The target is the copper resistance protein CopC from an Oxalobacteraceae bacterium, possibly a single domain of it, and the binder is a nanobody.

Target sequence: MNYFSFKRIFTIAAATLLASLAQLSWAHAVLQKSSPASNAVLSAAPKEIRTAFNEALEAAFSTITVSDDIGKMVATAKSNVDPADPKAMSLALPPMTAGRYHVKWTAVTVDGHRTHGTYTFSVRK

Starting nanobody: QVQLQESGGGLVQAGGSLRLSCAKSGRFSFLKATGWFRQAPGKEREFVAAIQEEGGKTNYADSVKGRFTILRDKGMNTAYLQMNSLEPEDTAVYYCAATLDDDIPDGDEFFWGQGTQVTVSS

The site on CopC centers on Ala60 and Phe61 in a helix, beside strands carrying Thr63, Val108 and the basic Lys104 and Arg114. The nanobody surrounds target Phe61 with its three CDR loops and part of its framework. Numbering runs sequentially along each chain, without an antibody scheme. All structures and changes in binding described here are computed, and none is measured in a laboratory.

What happens with aspartate in place of the nanobody's Gln52 and tryptophan in place of its Glu109? Gln52, in CDR2, grazes target Ala60, while Glu109, in CDR3, forms salt bridges with target Lys104 and Arg114. The pair is predicted to be damaging. The candidate has no reliable placement, so although losing the salt bridges is a plausible cost, neither substitution can be singled out.

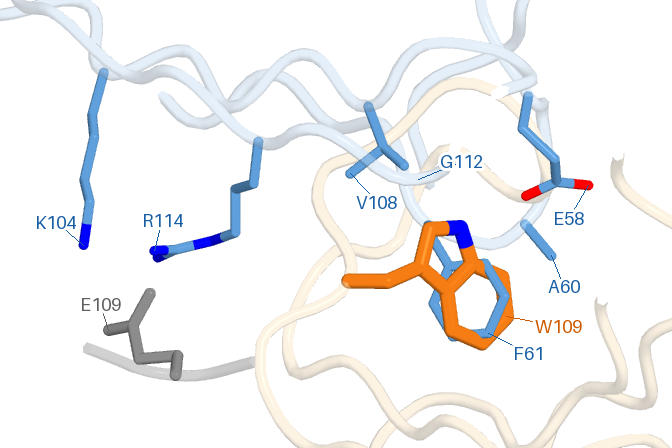
Tryptophan (orange) in place of Glu109 (gray), overlaid on the earlier pose, with target residues including Lys104 and Arg114 in blue. Dashes in these pictures mark polar contacts in a single prediction; the discussion ignores those that don't recur across predictions.

How does phenylalanine fare in place of Ala33, a CDR1 residue resting against target Ala60 and Phe61? This candidate is a poorer predicted binder. Its position on CopC is uncertain, but the ring may need more room than a methyl group's niche offers.

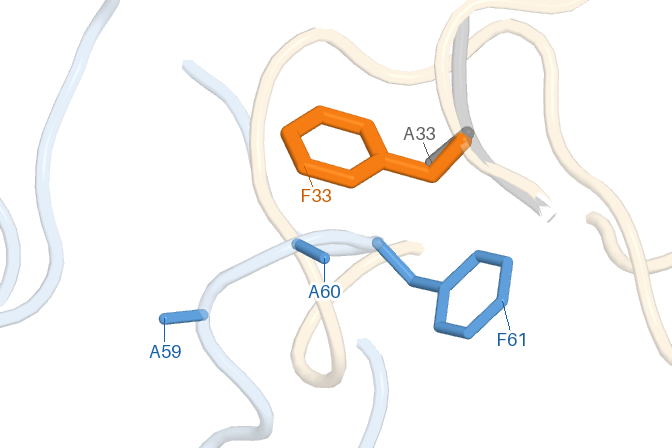
Phenylalanine in place of Ala33, overlaid on the earlier pose beside target Ala59, Ala60 and Phe61.

What about valine in place of Asp103, which brushes target Met73 from CDR3? The substitution is predicted to be tolerated, with about the same result, and the starting nanobody remains the working design. Valine finds no lasting partner and the pose shifts, losing the hydrogen bond from Lys32 to target Thr63 and the salt bridge from Glu109 to target Arg114. Perhaps those links contribute little.

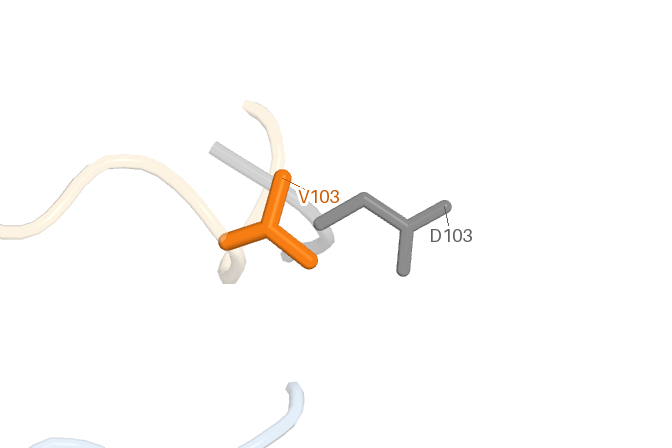
Valine in place of Asp103, with the earlier binder overlaid on the new pose and no target residue near enough to draw.

What follows from serine in place of Gly35, a CDR1 residue just reaching target Phe61? By the model, this candidate is less likely to bind. No dependable pose emerges, though a hydroxyl might crowd the target's ring or be buried without a partner.

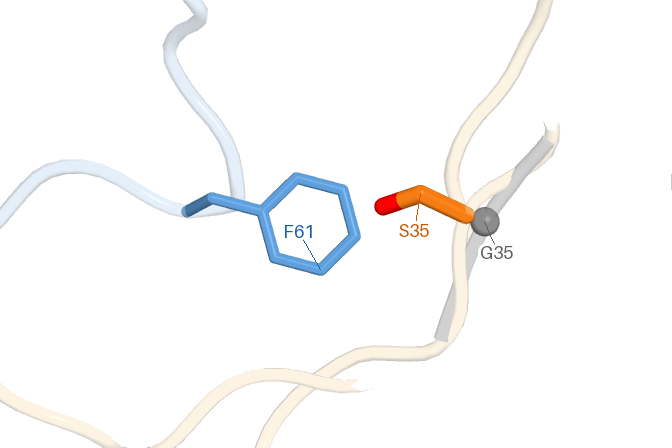
Serine in place of Gly35, overlaid on the earlier pose near target Phe61.

And tyrosine in place of Lys32, the CDR1 residue that hydrogen-bonds to target Thr63? This is predicted to strengthen binding greatly, and the candidate becomes the working design. Tyrosine lies against target Phe61 and Thr63, while Gln52 now meets target Ala60 and hydrogen-bonds to its backbone. Glu109 loses its salt bridge to target Arg114. A broad ring probably covers this uncharged patch better than a flexible, charged lysine.

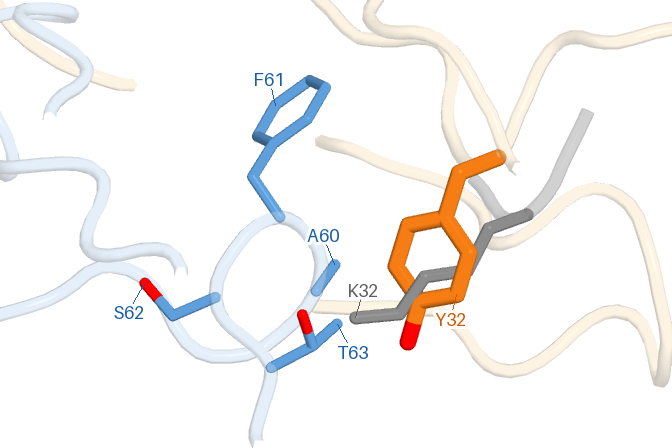
Tyrosine in place of Lys32, with target Ala60, Phe61, Ser62 and Thr63.

What does leucine do in place of Phe110, where CDR3 presses on target Phe61, Val108, Gly112 and Arg114? The substitution is computed to be favorable and joins Tyr32 in the working design. Leucine touches the same residues, so the contacts alone do not explain the gain. Its branched hydrocarbon may simply fit more comfortably.

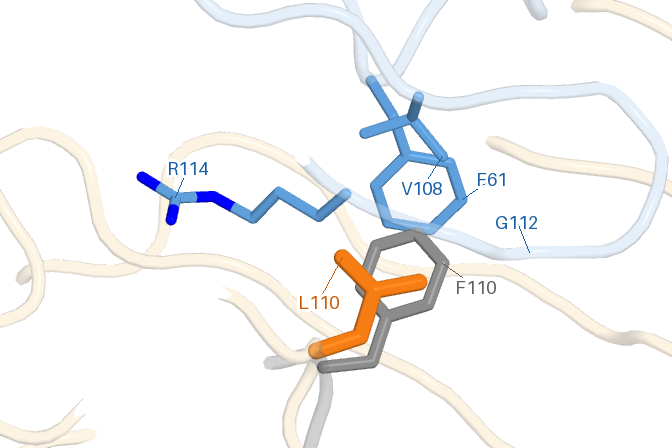
Leucine in place of Phe110, among target Phe61, Val108, Gly112 and Arg114.

How about serine in place of Ala33, which now leans on target Phe61? This candidate is much less likely to bind, by the model, and is set aside. Serine contacts target Ala60 and Phe61 and hydrogen-bonds to the backbone of the former. Despite some added packing elsewhere, Gln52 loses its hold on target Ala60, and Glu54 its backbone hydrogen bond with target Lys78. The new hydroxyl seems to gain its partner at CDR2's expense.

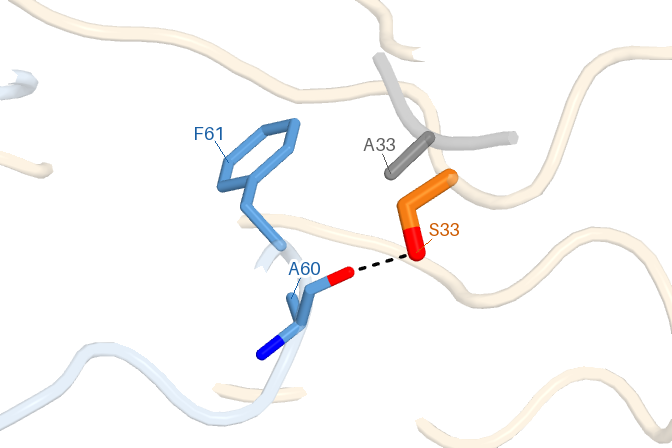
Serine in place of Ala33, beside target Ala60 and Phe61.

What if serine in place of Gly35 comes with aspartate in place of Glu109? The old residues lightly touch target Phe61 and Arg114, respectively. Together the substitutions are predicted to be very damaging, and no trustworthy pose results. Serine is unfavorable alone in the starting nanobody and may be again, but the effect of shortening the acid cannot be separated out.

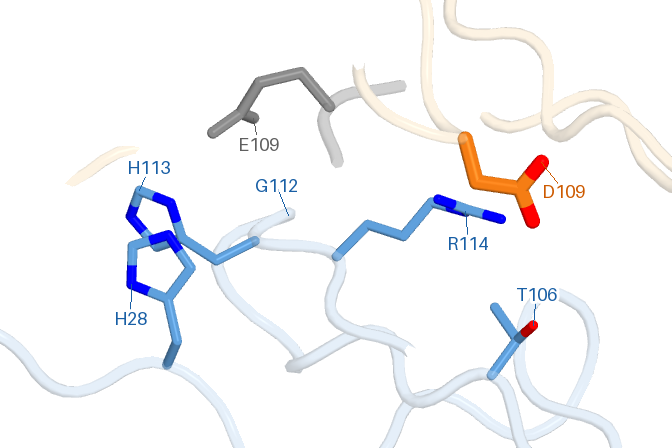
Aspartate in place of Glu109, overlaid on the earlier pose near target Thr106, His113 and Arg114.

How does histidine do in place of Leu110, which nestles among target Phe61, Val108, Gly112 and Arg114? The result is a far poorer predicted binder, with no secure placement. Since leucine and phenylalanine both serve here, histidine's polarity is a likelier cause than its having a ring.

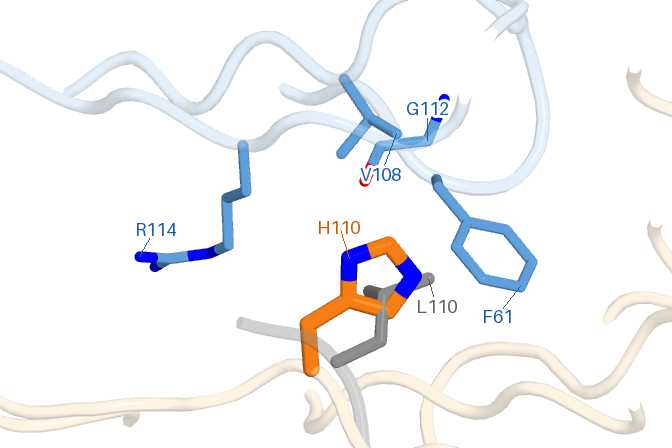
Histidine in place of Leu110, with target Phe61, Val108, Gly112 and Arg114.

What of threonine in place of Lys57 together with glutamine in place of Leu110? Lys57, in CDR2, hydrogen-bonds to target Asn80, and Leu110 covers the patch around target Phe61 and Val108. The combination is computed to be strongly unfavorable, and its pose is unresolved. Glutamine, like histidine, brings polarity to a greasy contact, although the loss of lysine could also matter.

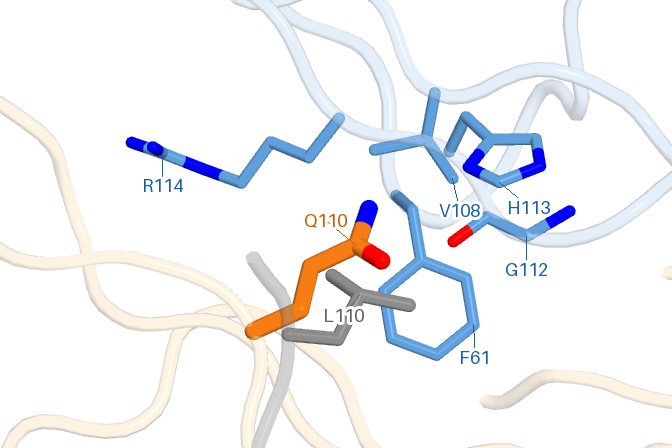
Glutamine in place of Leu110, overlaid on the earlier pose near target Phe61, Val108 and Arg114.

What comes of asparagine in place of Asp103, which in the working design lies against target Lys104? It is predicted to weaken binding, so aspartate stays. Asparagine only skims target Met73, while Thr99 loses a hydrogen bond to target Arg114 and Leu110 parts from target Val108. The charge may help hold CDR3 near the target's lysine. That would fit valine being tolerated earlier, when Asp103 lacks this contact.

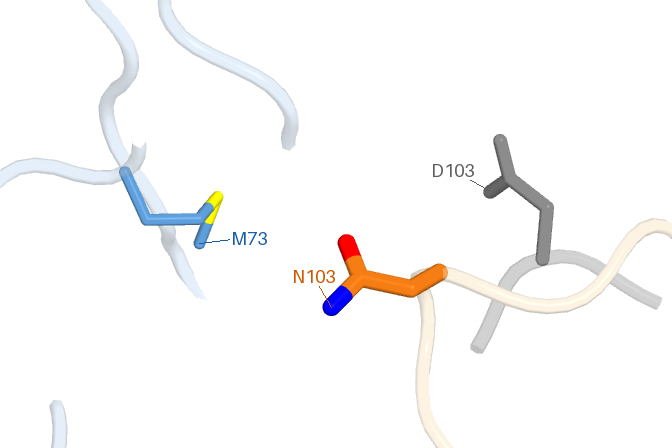
Asparagine in place of Asp103 near target Met73, with the earlier binder overlaid on the new pose.

Where do isoleucine in place of Thr99 and threonine in place of Asp102 lead? Both sit in CDR3, where Thr99 contacts target Phe61 and hydrogen-bonds to target Arg114, and Asp102 just reaches target Lys104. The pair is predicted to be advantageous, and both enter the working design. Ile99 keeps the contact with the target's ring but gives up the hydrogen bond, and Thr102 makes a backbone hydrogen bond with target Lys104. Ala97 now meets target Phe61 and Asp108 bonds to target Thr106, although CDR2's hydrogen bonds to target Ala60 and Asn80 go, as does Leu110's contact with target Val108. Greasier packing and a reseated loop may both help, but the credit cannot be divided.

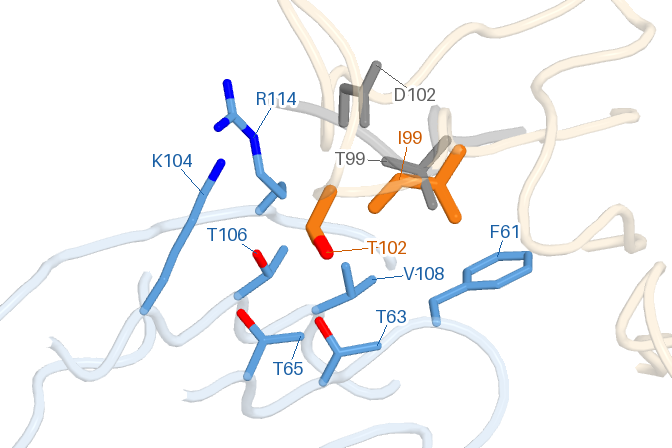
Isoleucine in place of Thr99 and threonine in place of Asp102, with target residues including Phe61, Lys104, Thr106 and Arg114.

What does aspartate in place of Gln52 do alone, now that the glutamine hydrogen-bonds to target Lys78? The model makes this candidate less likely to bind, and glutamine is kept. Aspartate forms a salt bridge with that lysine, which Tyr32 also touches. However, Glu54 loses its backbone hydrogen bond with the same lysine, and Asn59 its hydrogen bond to target Glu58. The charge pair apparently fails to repay the disturbance around it.

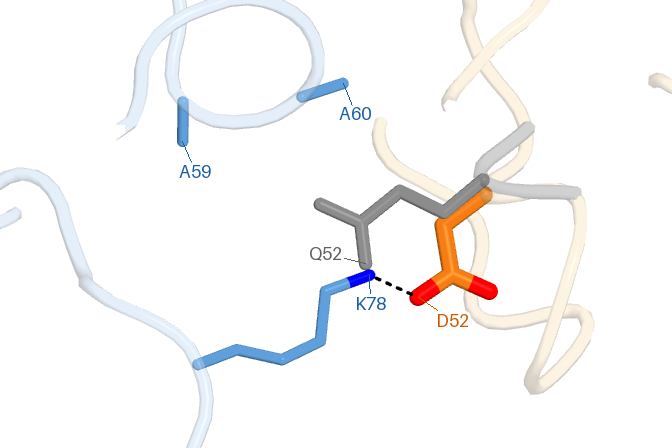
Aspartate in place of Gln52, with target Ala59, Ala60 and Lys78.

How does leucine fare in place of Thr34, a CDR1 residue at the fringe of target Phe61? The substitution is computed to be unfavorable and is dropped. Leucine's contact is just as faint, so the interface offers no explanation. An effect on the nanobody's own packing is possible.

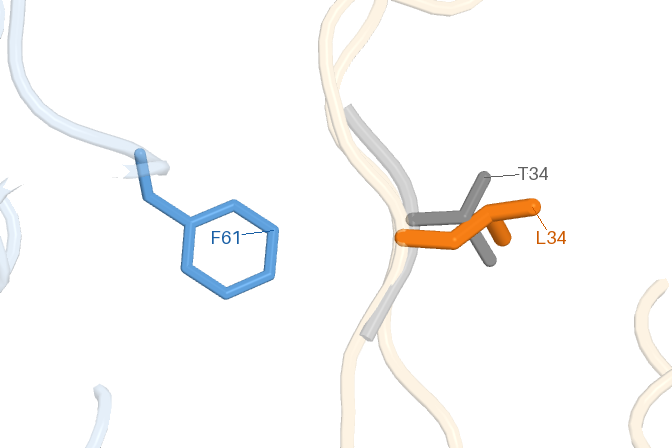
Leucine in place of Thr34, near target Phe61.

What happens with methionine in place of Ala33, still seated against target Phe61? This is predicted to weaken binding sharply. Methionine reaches target Ala60 and Phe61, and Phe47 also meets that alanine. But Tyr32 leaves target Thr63, and the backbone hydrogen bonds joining Phe47 to target Val110 and Glu54 to target Lys78 disappear. With phenylalanine and serine also unfavorable, the position seems to need a side chain both small and nonpolar.

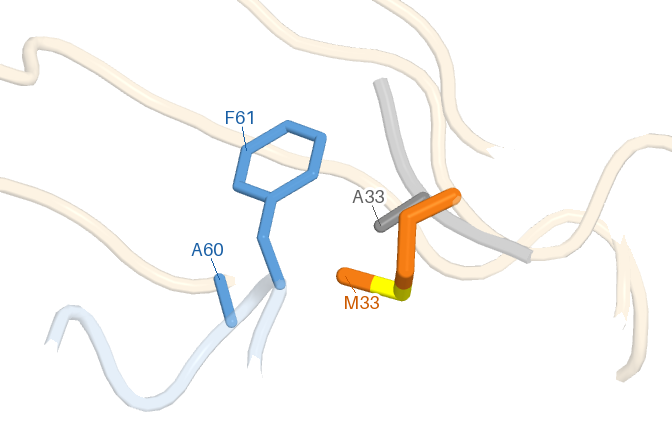
Methionine in place of Ala33, beside target Ala60 and Phe61.

The best design overall carries tyrosine in place of Lys32, isoleucine in place of Thr99, threonine in place of Asp102 and leucine in place of Phe110. It is a far better predicted binder than the starting nanobody, and its interface is modelled with confidence.

Final nanobody: QVQLQESGGGLVQAGGSLRLSCAKSGRFSFLYATGWFRQAPGKEREFVAAIQEEGGKTNYADSVKGRFTILRDKGMNTAYLQMNSLEPEDTAVYYCAAILDTDIPDGDELFWGQGTQVTVSS

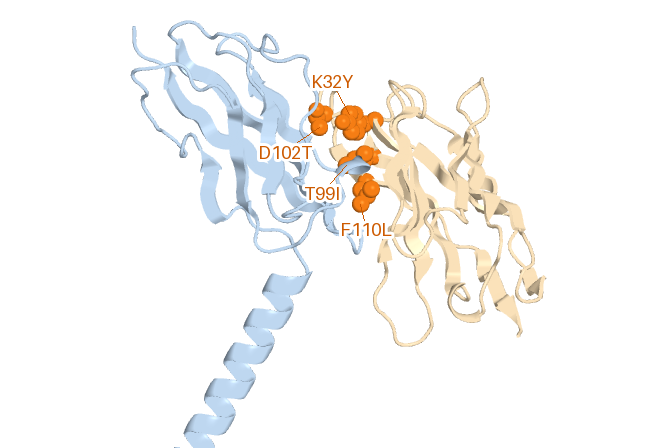
The final complex, with the target pale blue, the nanobody pale orange and the substituted side chains as orange spheres.

The predictions favor a close, nonpolar enclosure for target Phe61, built from the nanobody's Ala33, Phe37, Ala50, Ala97, Ile99 and Leu110, with Tyr32 alongside on target Thr63. Among the residues tried, they prefer alanine at 33, glycine at 35 and a branched hydrophobic side chain at 110. Ile99 and Thr102 are supported only as a pair.

Around that center, they favor an intact polar rim. Gln52 and Glu54 hold target Lys78, Phe47 pairs its backbone with that of target Val110, and Asp108, though never varied, forms salt bridges with target Lys104 and Arg114. They argue against bulk or polarity at nanobody position 33, leucine at 34, serine at 35, asparagine at 103 and polar side chains at 110, and they warn against gaining a hydrogen bond or salt bridge at 33 or 52 at the cost of the bonds around it.